User: The target is a bacterial cupin domain-containing protein, with this sequence: MSVFPDIVRRLPEAGLSIDGLTIHISHSDTHEVWFLHSEAPVDYPPHAHSAQWGIVLTGEIEITMQGKRRCFAKGDSYYLPEGVEHSVKMSAGYAEIIFVNEPDFLGRTAAASRAID
The starting design is an antibody Fv: VH: DVQLQESGPSLVKPSQTLSLTCSVTGDSIDDLDLSWIRKFPGNRLEYMGYVNESDRSFYNPSLKSRISITRDTSKNQYYLDLNSVTTEDTATYYCANWVTDYWGQGTLVTVSA VL: DIVLTQSPATLSVTPGNSVSLSCRASQSVSISLHWYQQKSHESPRLLIKYAKTLVSGIPSRFRGRGRGTRFRLSINSVETEDFGMYFCQQVVFLLKTFGGGTKLEIK

Folding the sequences together gives this model.
């Protein structure tokens, strides 16, 4: 069950979805907002990308960055600088809102998915 | 200093299962996420999937019905099983860590009757 | 699927000259693109990670640039040991994909 309301769930989803992970995307010319929900636990290996700010809505996320492990739960926020490698573990039923400082990242995948309709 | 070495058969018959082992040695071999990648004739590379430190796997969707990637932490070994092979599965198979700065030497597997 | 298109397919160069190799993604991959070199009978060798970060031990004549859908690998003053195949790879999520490669050969 998604914690996101219908107005969010009507947003395009990323077309390259990972099993059990759903990302709804609000796209703009300067950034993307991701509405992320995970049905099952996620264990995502080290990666880096553009700067990201996240706020946890439900469940827990463990972020390992530069050898330091930090846990975030409902109401917590975190910041990941661009280019800094990190790995994440998400609990089952996890949800967060993510602000990504990248104007055309996952949103193009969502647009392509709609066009296939 | 991590070293990866692929081993297994060099010839497999169509419809059989291709089974390869990646043996890992070196200083920091605990918690190694390991990927399998193959290179077809003609230099096309394909990412096959990985298994992580929590024994969770991800598979390329094109292979998902046929592939299994597992590990045995007591032996520092990782395994690739590819079922129902055809001649299109002829390739050099590599294991590599997740960040792909360590690669095995590769093993050529030919699928032929 | 994210498709990576490398060009040119083959690039002939005289040692000492500089070259630039292109990788284009079918959709944005942000900075999540790696470059590899593979010489005959060797395993791939990571050169550049996350678009522009030079891997330790790789000569500074290699330089990566780009973001989004267009990426380049430059080699200043090509040396004889640089000939071989070059691949780009996107690493956005779990499904990584490779470009078709560029063969760098002696002119």
């Amino acid at each position: 069950m998604s914690v996101f309301p219908d107005i969010v769930r009507r947003l395009p989803e990323a077309g390259l979805s990972i099993d059990g992970l759903t990302i709804h995307i609000s796209h703009s010319d300067t950034h993307e907002v991701w509405f992320l929900h995970s049905e099952a636990p996620v264990d995502y290996p080290p990666h880096a990308h553009s700067a990201q700010w996240g706020i946890v809505l439900t469940g827990e996320i463990e972020i390992t960055m530069q050898g330091k492990r930090r846990c975030f739960a409902k109401g917590d926020s975190y910041y990941l600088p661009e280019g800094v490698e990190h790995s994440v573990k998400m609990s089952a039923g996890y949800a967060e809102i993510i602000f990504v400082n990248e104007p055309d990242f996952l949103g193009r995948t969502a647009a392509a998915s709609r066009a296939i309709d | 200093d991590v070293q990866l070495q692929e081993s297994g058969p060099s010839l497999v018959k169509p419809s059989q299962t291709l089974s390869l082992t990646c043996s890992v040695t070196g200083d920091s071999i605990d918690d190694l996420d390991l990927s399998w990648i193959r290179k077809f004739p003609g230099n096309r590379l394909e990412y096959m999937g990985y298994v992580n430190e929590s024994d969770r796997s991800f598979y390329n969707p094109s292979l998902k019905s046929r592939i299994s990637i597992t590990r045995d932490t007591s032996k520092n070994q990782y395994y690739l099983d590819l079922n129902s092979v055809t001649t299109e599965d002829t390739a050099t198979y590599y294991c590599a860590n997740w960040v792909t700065d360590y690669w095995g030497q590769g093993t050529l597997v030919t699928v032929s009757a | 699927d994210i498709v990576l298109t490398q060009s040119p397919a083959t690039l002939s160069v005289t040692p000492g000259n500089s070259v630039s190799l292109s990788c284009r993604a079918s959709q944005s991959v942000s900075i999540s693109l790696h470059w590899y070199q593979q010489k005959s009978h060797e395993s791939p060798r990571l050169l550049i990670k996350y678009a522009k970060t030079l891997v330790s031990g790789i000569p500074s004549r290699f330089r990566g640039r780009g973001r989004g859908t267009r990426f380049r690998l430059s080699i200043n003053s090509v040396e004889t040991e640089d000939f071989g195949m070059y691949f780009c790879q996107q690493v956005v999520f779990l499904l990584k994909t490779f470009g078709g490669g560029t063969k760098l050969e002696i002119k």
How does it sit on the target?

Expert: Every structure here is a model, and every verdict on binding comes from a prediction about the interface, with nothing measured. Numbering runs sequentially along each chain. Binder residues are marked heavy or light; the rest are the target's.

The Fv straddles the target stretch from D43 to H49. Heavy W98 lies against P45 and P46, heavy E53 and S54 reach K89 and D43, and light CDR3 hydrogen-bonds through its backbone to Y44. Light Y50 covers H47, A48 and E85, light CDR1 meets H49 and F105, and light R67 pairs with E82 and E102.

User: What does light S32->N do?

Expert: Predicted affinity falls sharply. The serine only grazes A48 and H49, yet with asparagine the model finds no reliable pose. Such slight contacts don't explain the loss.

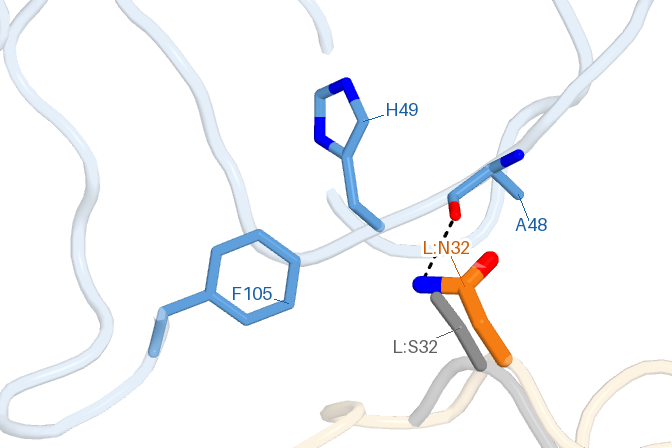
Light S32->N near target A48, H49 and F105, with the old side chain gray, the new one orange and target residues blue. Each close-up shows one of several predicted models, with close polar atoms joined by dashes; the text goes by what most predictions agree on, which may be fewer bonds.

User: And heavy V99->Q + light S32->N + light Y50->H?

Expert: This is computed to be strongly unfavorable, with no dependable pose. Histidine replaces a tyrosine that hydrogen-bonds to A48 and E85, and glutamine replaces a valine that skims E85. Light S32->N alone already unsettles the complex, so the other edits can't be judged.

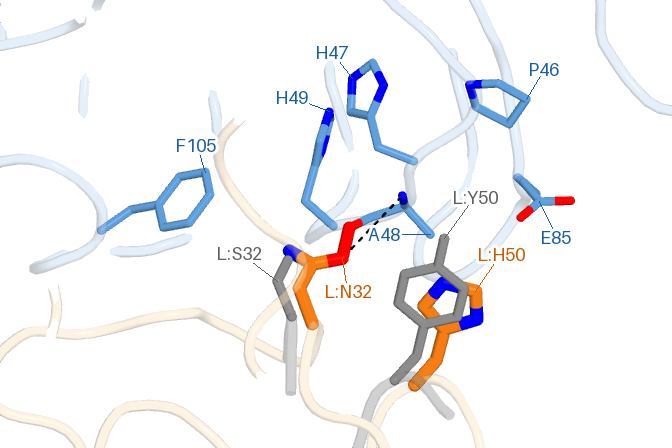
Light Y50->H and light S32->N beside target H47, A48, H49 and E85.

User: How about light S28->A + light Y50->F + light F93->M?

Expert: Predicted affinity is about unchanged, and the starting design stays. Removing two hydroxyls removes hydrogen bonds to D104, A48 and E85, though light F50 keeps its packing. Light M93 rests on L16 instead of Y44 and L106. The pose shifts, trading heavy contacts with D43 and K89 for light hydrogen bonds to the backbones of S50 and L16, which may offset the losses.

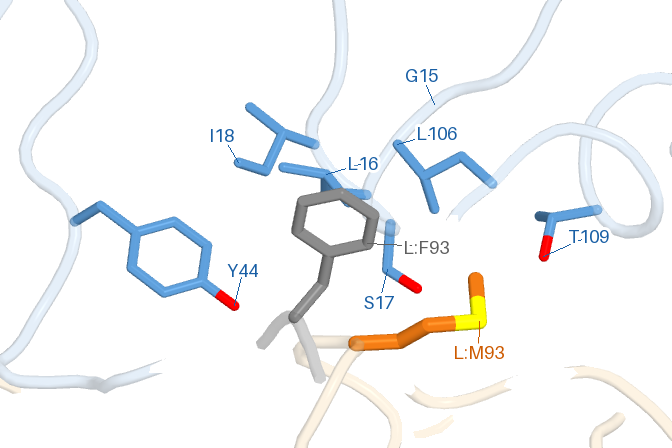
Light F93->M among target L16, Y44 and L106.

User: What about light I31->L?

Expert: Predicted affinity decreases steeply. The isoleucine leans on H49, and its isomer yields no trustworthy pose. Side-chain shape may matter in this part of CDR1.

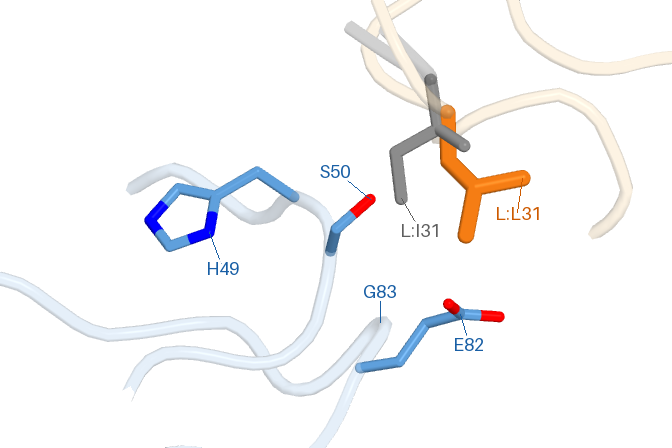
Light I31->L near target H49, S50 and E82.

User: What happens with heavy V99->R?

Expert: Predicted affinity rises, making this the best design so far. Where valine hardly reaches E85, arginine forms a salt bridge with it and lies against P46, although light Y50 slips off H47. A long, positive side chain beside an acid plausibly helps in this design.

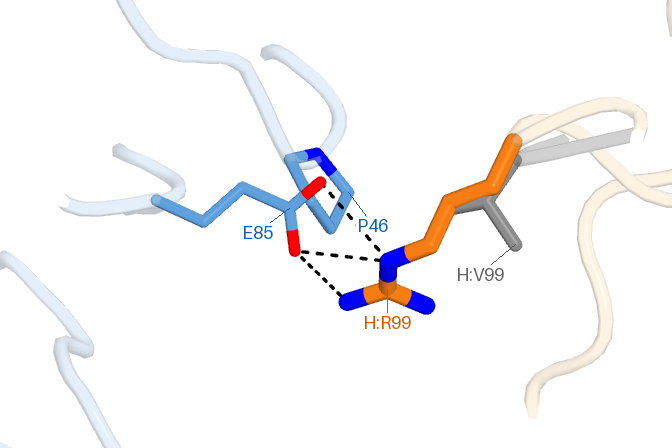
Heavy V99->R with target P46 and E85.

User: On that design, light V92->R + light L94->V?

Expert: The pair is computed to be highly unfavorable. Light V92 sits on F105 and light L94 on I18, Y44 and P45; after the edits, no convincing pose remains. A charge at one nonpolar contact or a shorter side chain at the other could be responsible.

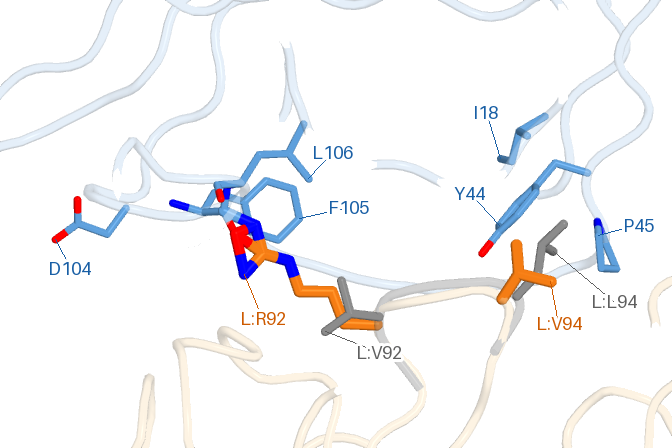
Light V92->R and light L94->V near target I18, Y44, P45 and F105.

User: And heavy D33->W + light V92->L?

Expert: Predicted affinity increases, and both edits carry forward. The aspartate just brushes P45, whereas tryptophan spreads over D43, Y44 and P45. Light L92 keeps the backbone bond to Y44 and the F105 contact, and adds H49. Heavy D31 also reaches P46 and heavy R56 pairs with D43, while light Y50 loses its bond to A48. Fuller packing and one less acid near D43 probably help, but neither edit is isolated.

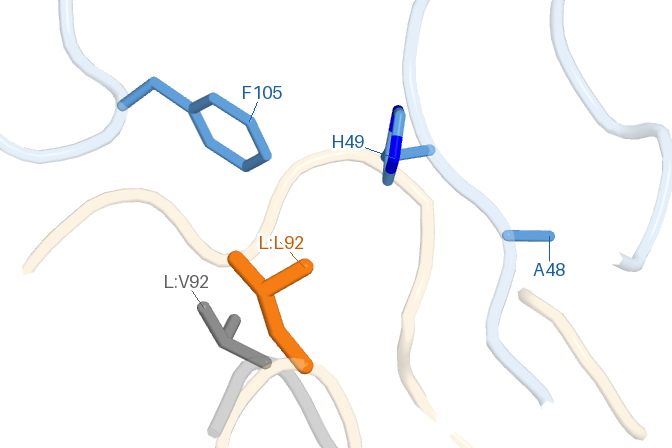
Light V92->L beside target A48, H49 and F105.

User: What of heavy R56->K + light S28->E + light F93->S?

Expert: Predicted affinity falls a long way, and the model cannot settle on a pose. Glutamate replaces a serine bonded to E102, inviting repulsion. Serine removes the ring that contacts L16 and L106, and lysine may not reproduce arginine's fit against D43. Any of these could contribute.

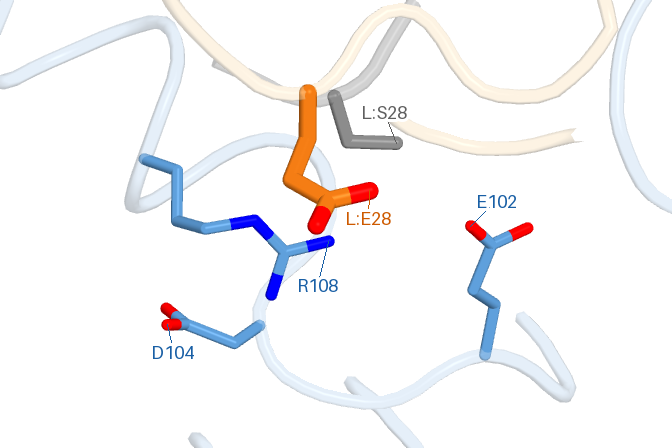
Light S28->E near target E102, D104 and R108.

User: How does heavy W33->L + light Y50->R fare?

Expert: There is a large decrease in predicted affinity. Heavy L33 retains only P45. Light R50 merely grazes A48 and G83, giving up the tyrosine's packing and its bond to E85. The pose shifts and heavy R56 leaves D43, suggesting that one or both rings help seat the Fv.

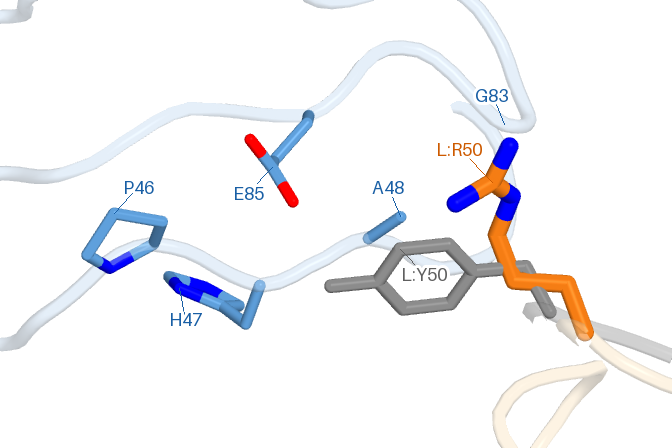
Light Y50->R near target H47, A48, G83 and E85.

User: And heavy R56->W + heavy R99->L?

Expert: Together they are computed to be very unfavorable. Tryptophan covers P41, V42 and D43, and leucine still touches E85, but both salt bridges vanish. Heavy D31 and W33 also lose contact with P46 and Y44, respectively. The new packing apparently cannot compensate, though the blame can't be divided.

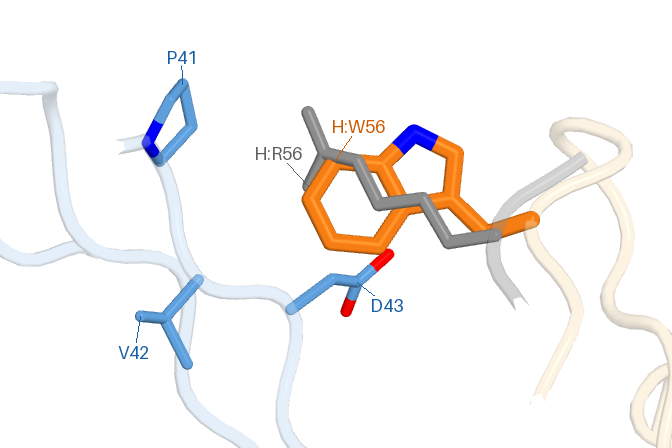
Heavy R56->W against target P41, V42 and D43.

User: What about heavy T100->G + light S32->N + light V91->I?

Expert: Predicted affinity rises, and this variant becomes the best design so far. Light I91 reaches H47, where valine has no lasting contact. Light N32 keeps the hydrogen bond to the A48 backbone that serine makes by this stage, and heavy position 100 stays off the target. Heavy S54 gains a bond to K89, while light I31 leaves H49. No edit can claim the gain alone, but the asparagine that disrupts the starting design is tolerated in these surroundings.

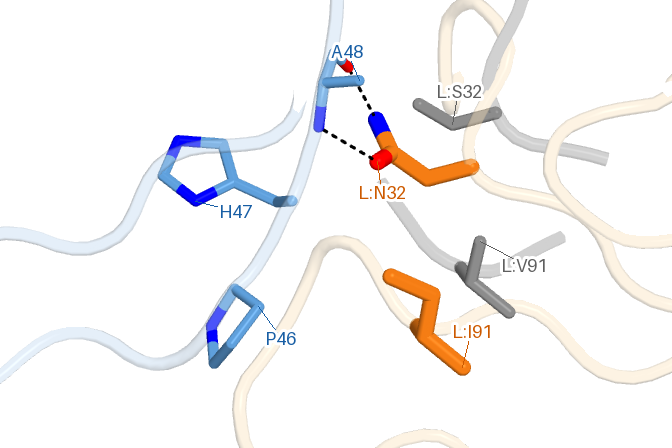
Light S32->N and light V91->I beside target P46, H47 and A48.

User: From there, heavy D31->I + light F93->V + light L94->W?

Expert: Predicted affinity decreases greatly. Heavy I31 loses P46, and light V93 keeps L16 but not L106. Light W94 abandons I18, Y44 and P45 and only skims S17, so it may be too bulky for the leucine's place. Heavy R56 also stops resting on D43.

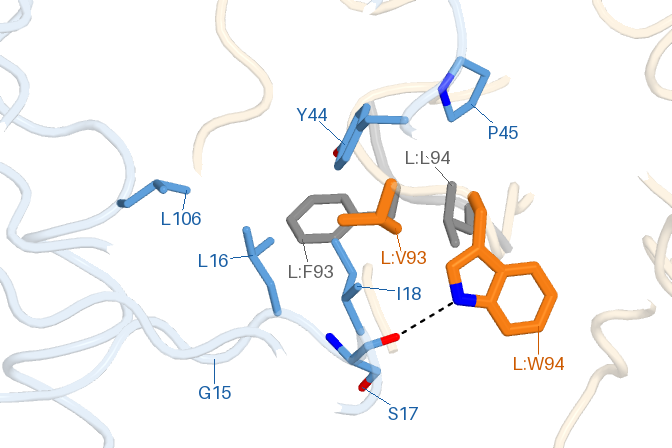
Light F93->V and light L94->W among target L16, I18, Y44, P45 and L106.

User: What does heavy R99->G do?

Expert: Predicted affinity holds roughly level, so arginine stays. Glycine gives up both the packing and the salt bridge at E85. Despite arginine's earlier benefit, that pairing seems dispensable in the present interface.

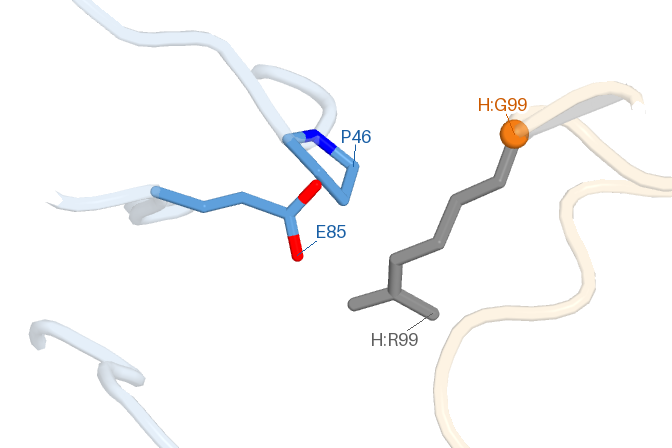
Heavy R99->G near target P46 and E85.

User: And light F93->W?

Expert: It is computed to be unfavorable. Phenylalanine spans L16 and L106, while tryptophan contacts G15 and L16 and misses L106. The larger ring probably fits less well between the two leucines.

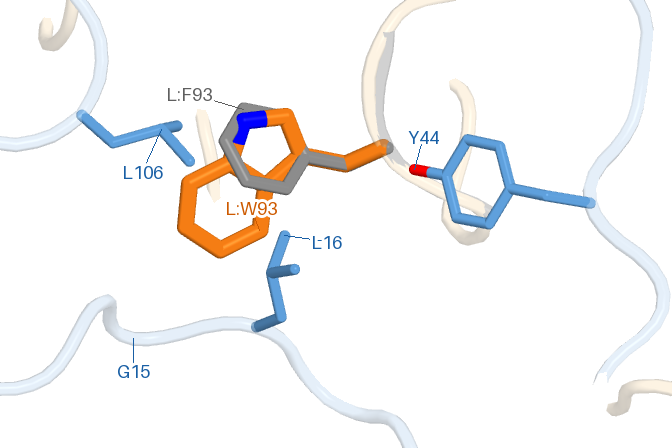
Light F93->W near target G15, L16 and L106.

User: How about heavy R99->N?

Expert: There is little change in predicted affinity, and the edit is not kept. A hydrogen bond to E85 replaces the salt bridge, and heavy W33 picks up P46. Again, a positive charge looks optional here.

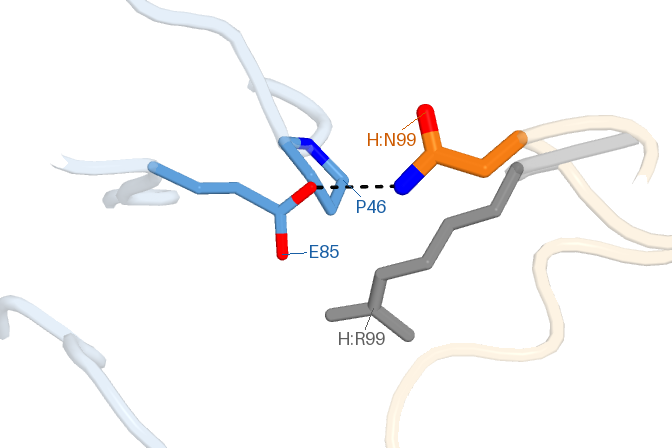
Heavy R99->N beside target P46 and E85.

User: And heavy R99->L + light N32->M?

Expert: Predicted affinity falls. Leucine touches P46 and E85, while light K49 takes over the salt bridge. Methionine lies against H47 without asparagine's bond to A48, and light I91 loses H47. Since heavy position 99 tolerates other residues, methionine is the likelier cause, though that is an inference.

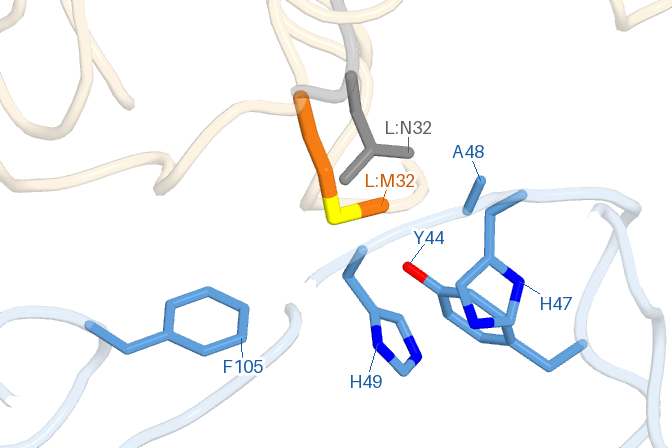
Light N32->M near target H47, A48 and H49.

User: What happens with heavy W33->R + light S28->Y?

Expert: Predicted affinity decreases markedly. Heavy R33 pairs with D43 and touches P45 but loses Y44, and heavy R56 comes off D43, so one salt bridge simply replaces another. Light Y28 bonds to E102 instead of the D104 backbone and lies against F105 and R108. These new contacts apparently fail to make up for the old ones.

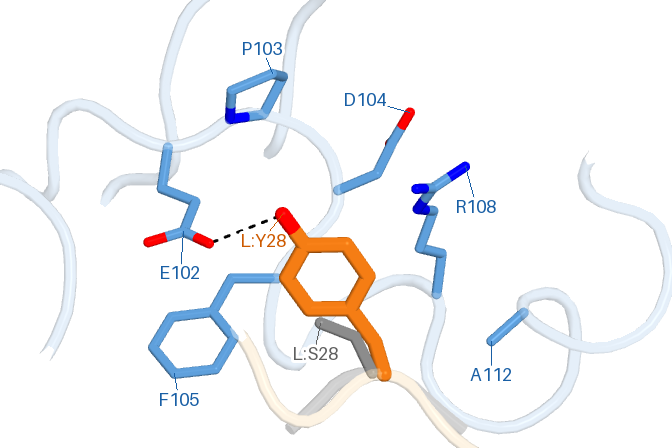
Light S28->Y among target E102, D104, F105 and R108.

User: What about light S28->W + light I31->W + light Y50->W?

Expert: The combination is computed to be strongly unfavorable. Light W28 loses the D104 bond and only brushes its neighbors, and light W31 loses A48. Light W50 keeps H47, A48 and a bond to E85, but light R67 parts from E82 and light I91 from H47. The added bulk may prevent close seating.

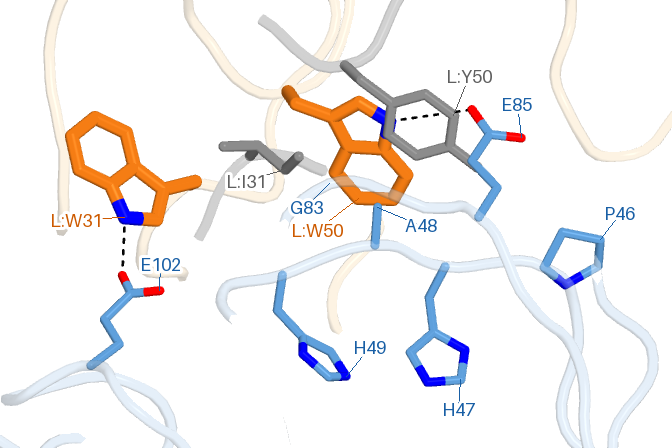
Light Y50->W and light I31->W near target H47, A48, H49 and E85.

User: Which design is best overall, and what does this target want?

Expert: The best carries heavy D33->W + heavy V99->R + heavy T100->G + light S32->N + light V91->I + light V92->L. Its predicted affinity is far above the start's, and its interface is modelled with confidence.

Its sequence is: VH: DVQLQESGPSLVKPSQTLSLTCSVTGDSIDDLWLSWIRKFPGNRLEYMGYVNESDRSFYNPSLKSRISITRDTSKNQYYLDLNSVTTEDTATYYCANWRGDYWGQGTLVTVSA VL: DIVLTQSPATLSVTPGNSVSLSCRASQSVSINLHWYQQKSHESPRLLIKYAKTLVSGIPSRFRGRGRGTRFRLSINSVETEDFGMYFCQQILFLLKTFGGGTKLEIK

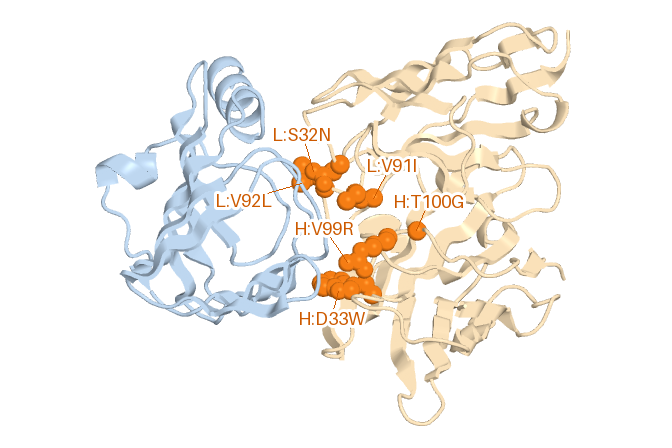
The whole final complex, with the target pale blue, the binder pale orange and side chains that differ from the start as orange spheres.

The predictions favor close coverage of the target from D43 to H49: tryptophans at heavy 33 and 98, an aromatic ring at light 50, and medium nonpolar side chains at light 91, 92 and 94. Light F93 suits L16 and L106, and isoleucine is preferred to leucine at light 31 in the starting design. Small polar residues at light 28 and 32 can bond to the target backbone, though asparagine at light 32 depends on its surroundings.

Around that core, heavy R56 and light R67 meet the acids D43, E82 and E102, while heavy 99 becomes permissive. Heavy W98 and light R67 are never varied, so their roles rest on contacts alone.

The predictions disfavor tryptophan at light 93 and, with less certainty because the edits come in groups, bulky rings in light CDR1, an acid at light 28, resizing light L94, and replacing heavy W33 or R56.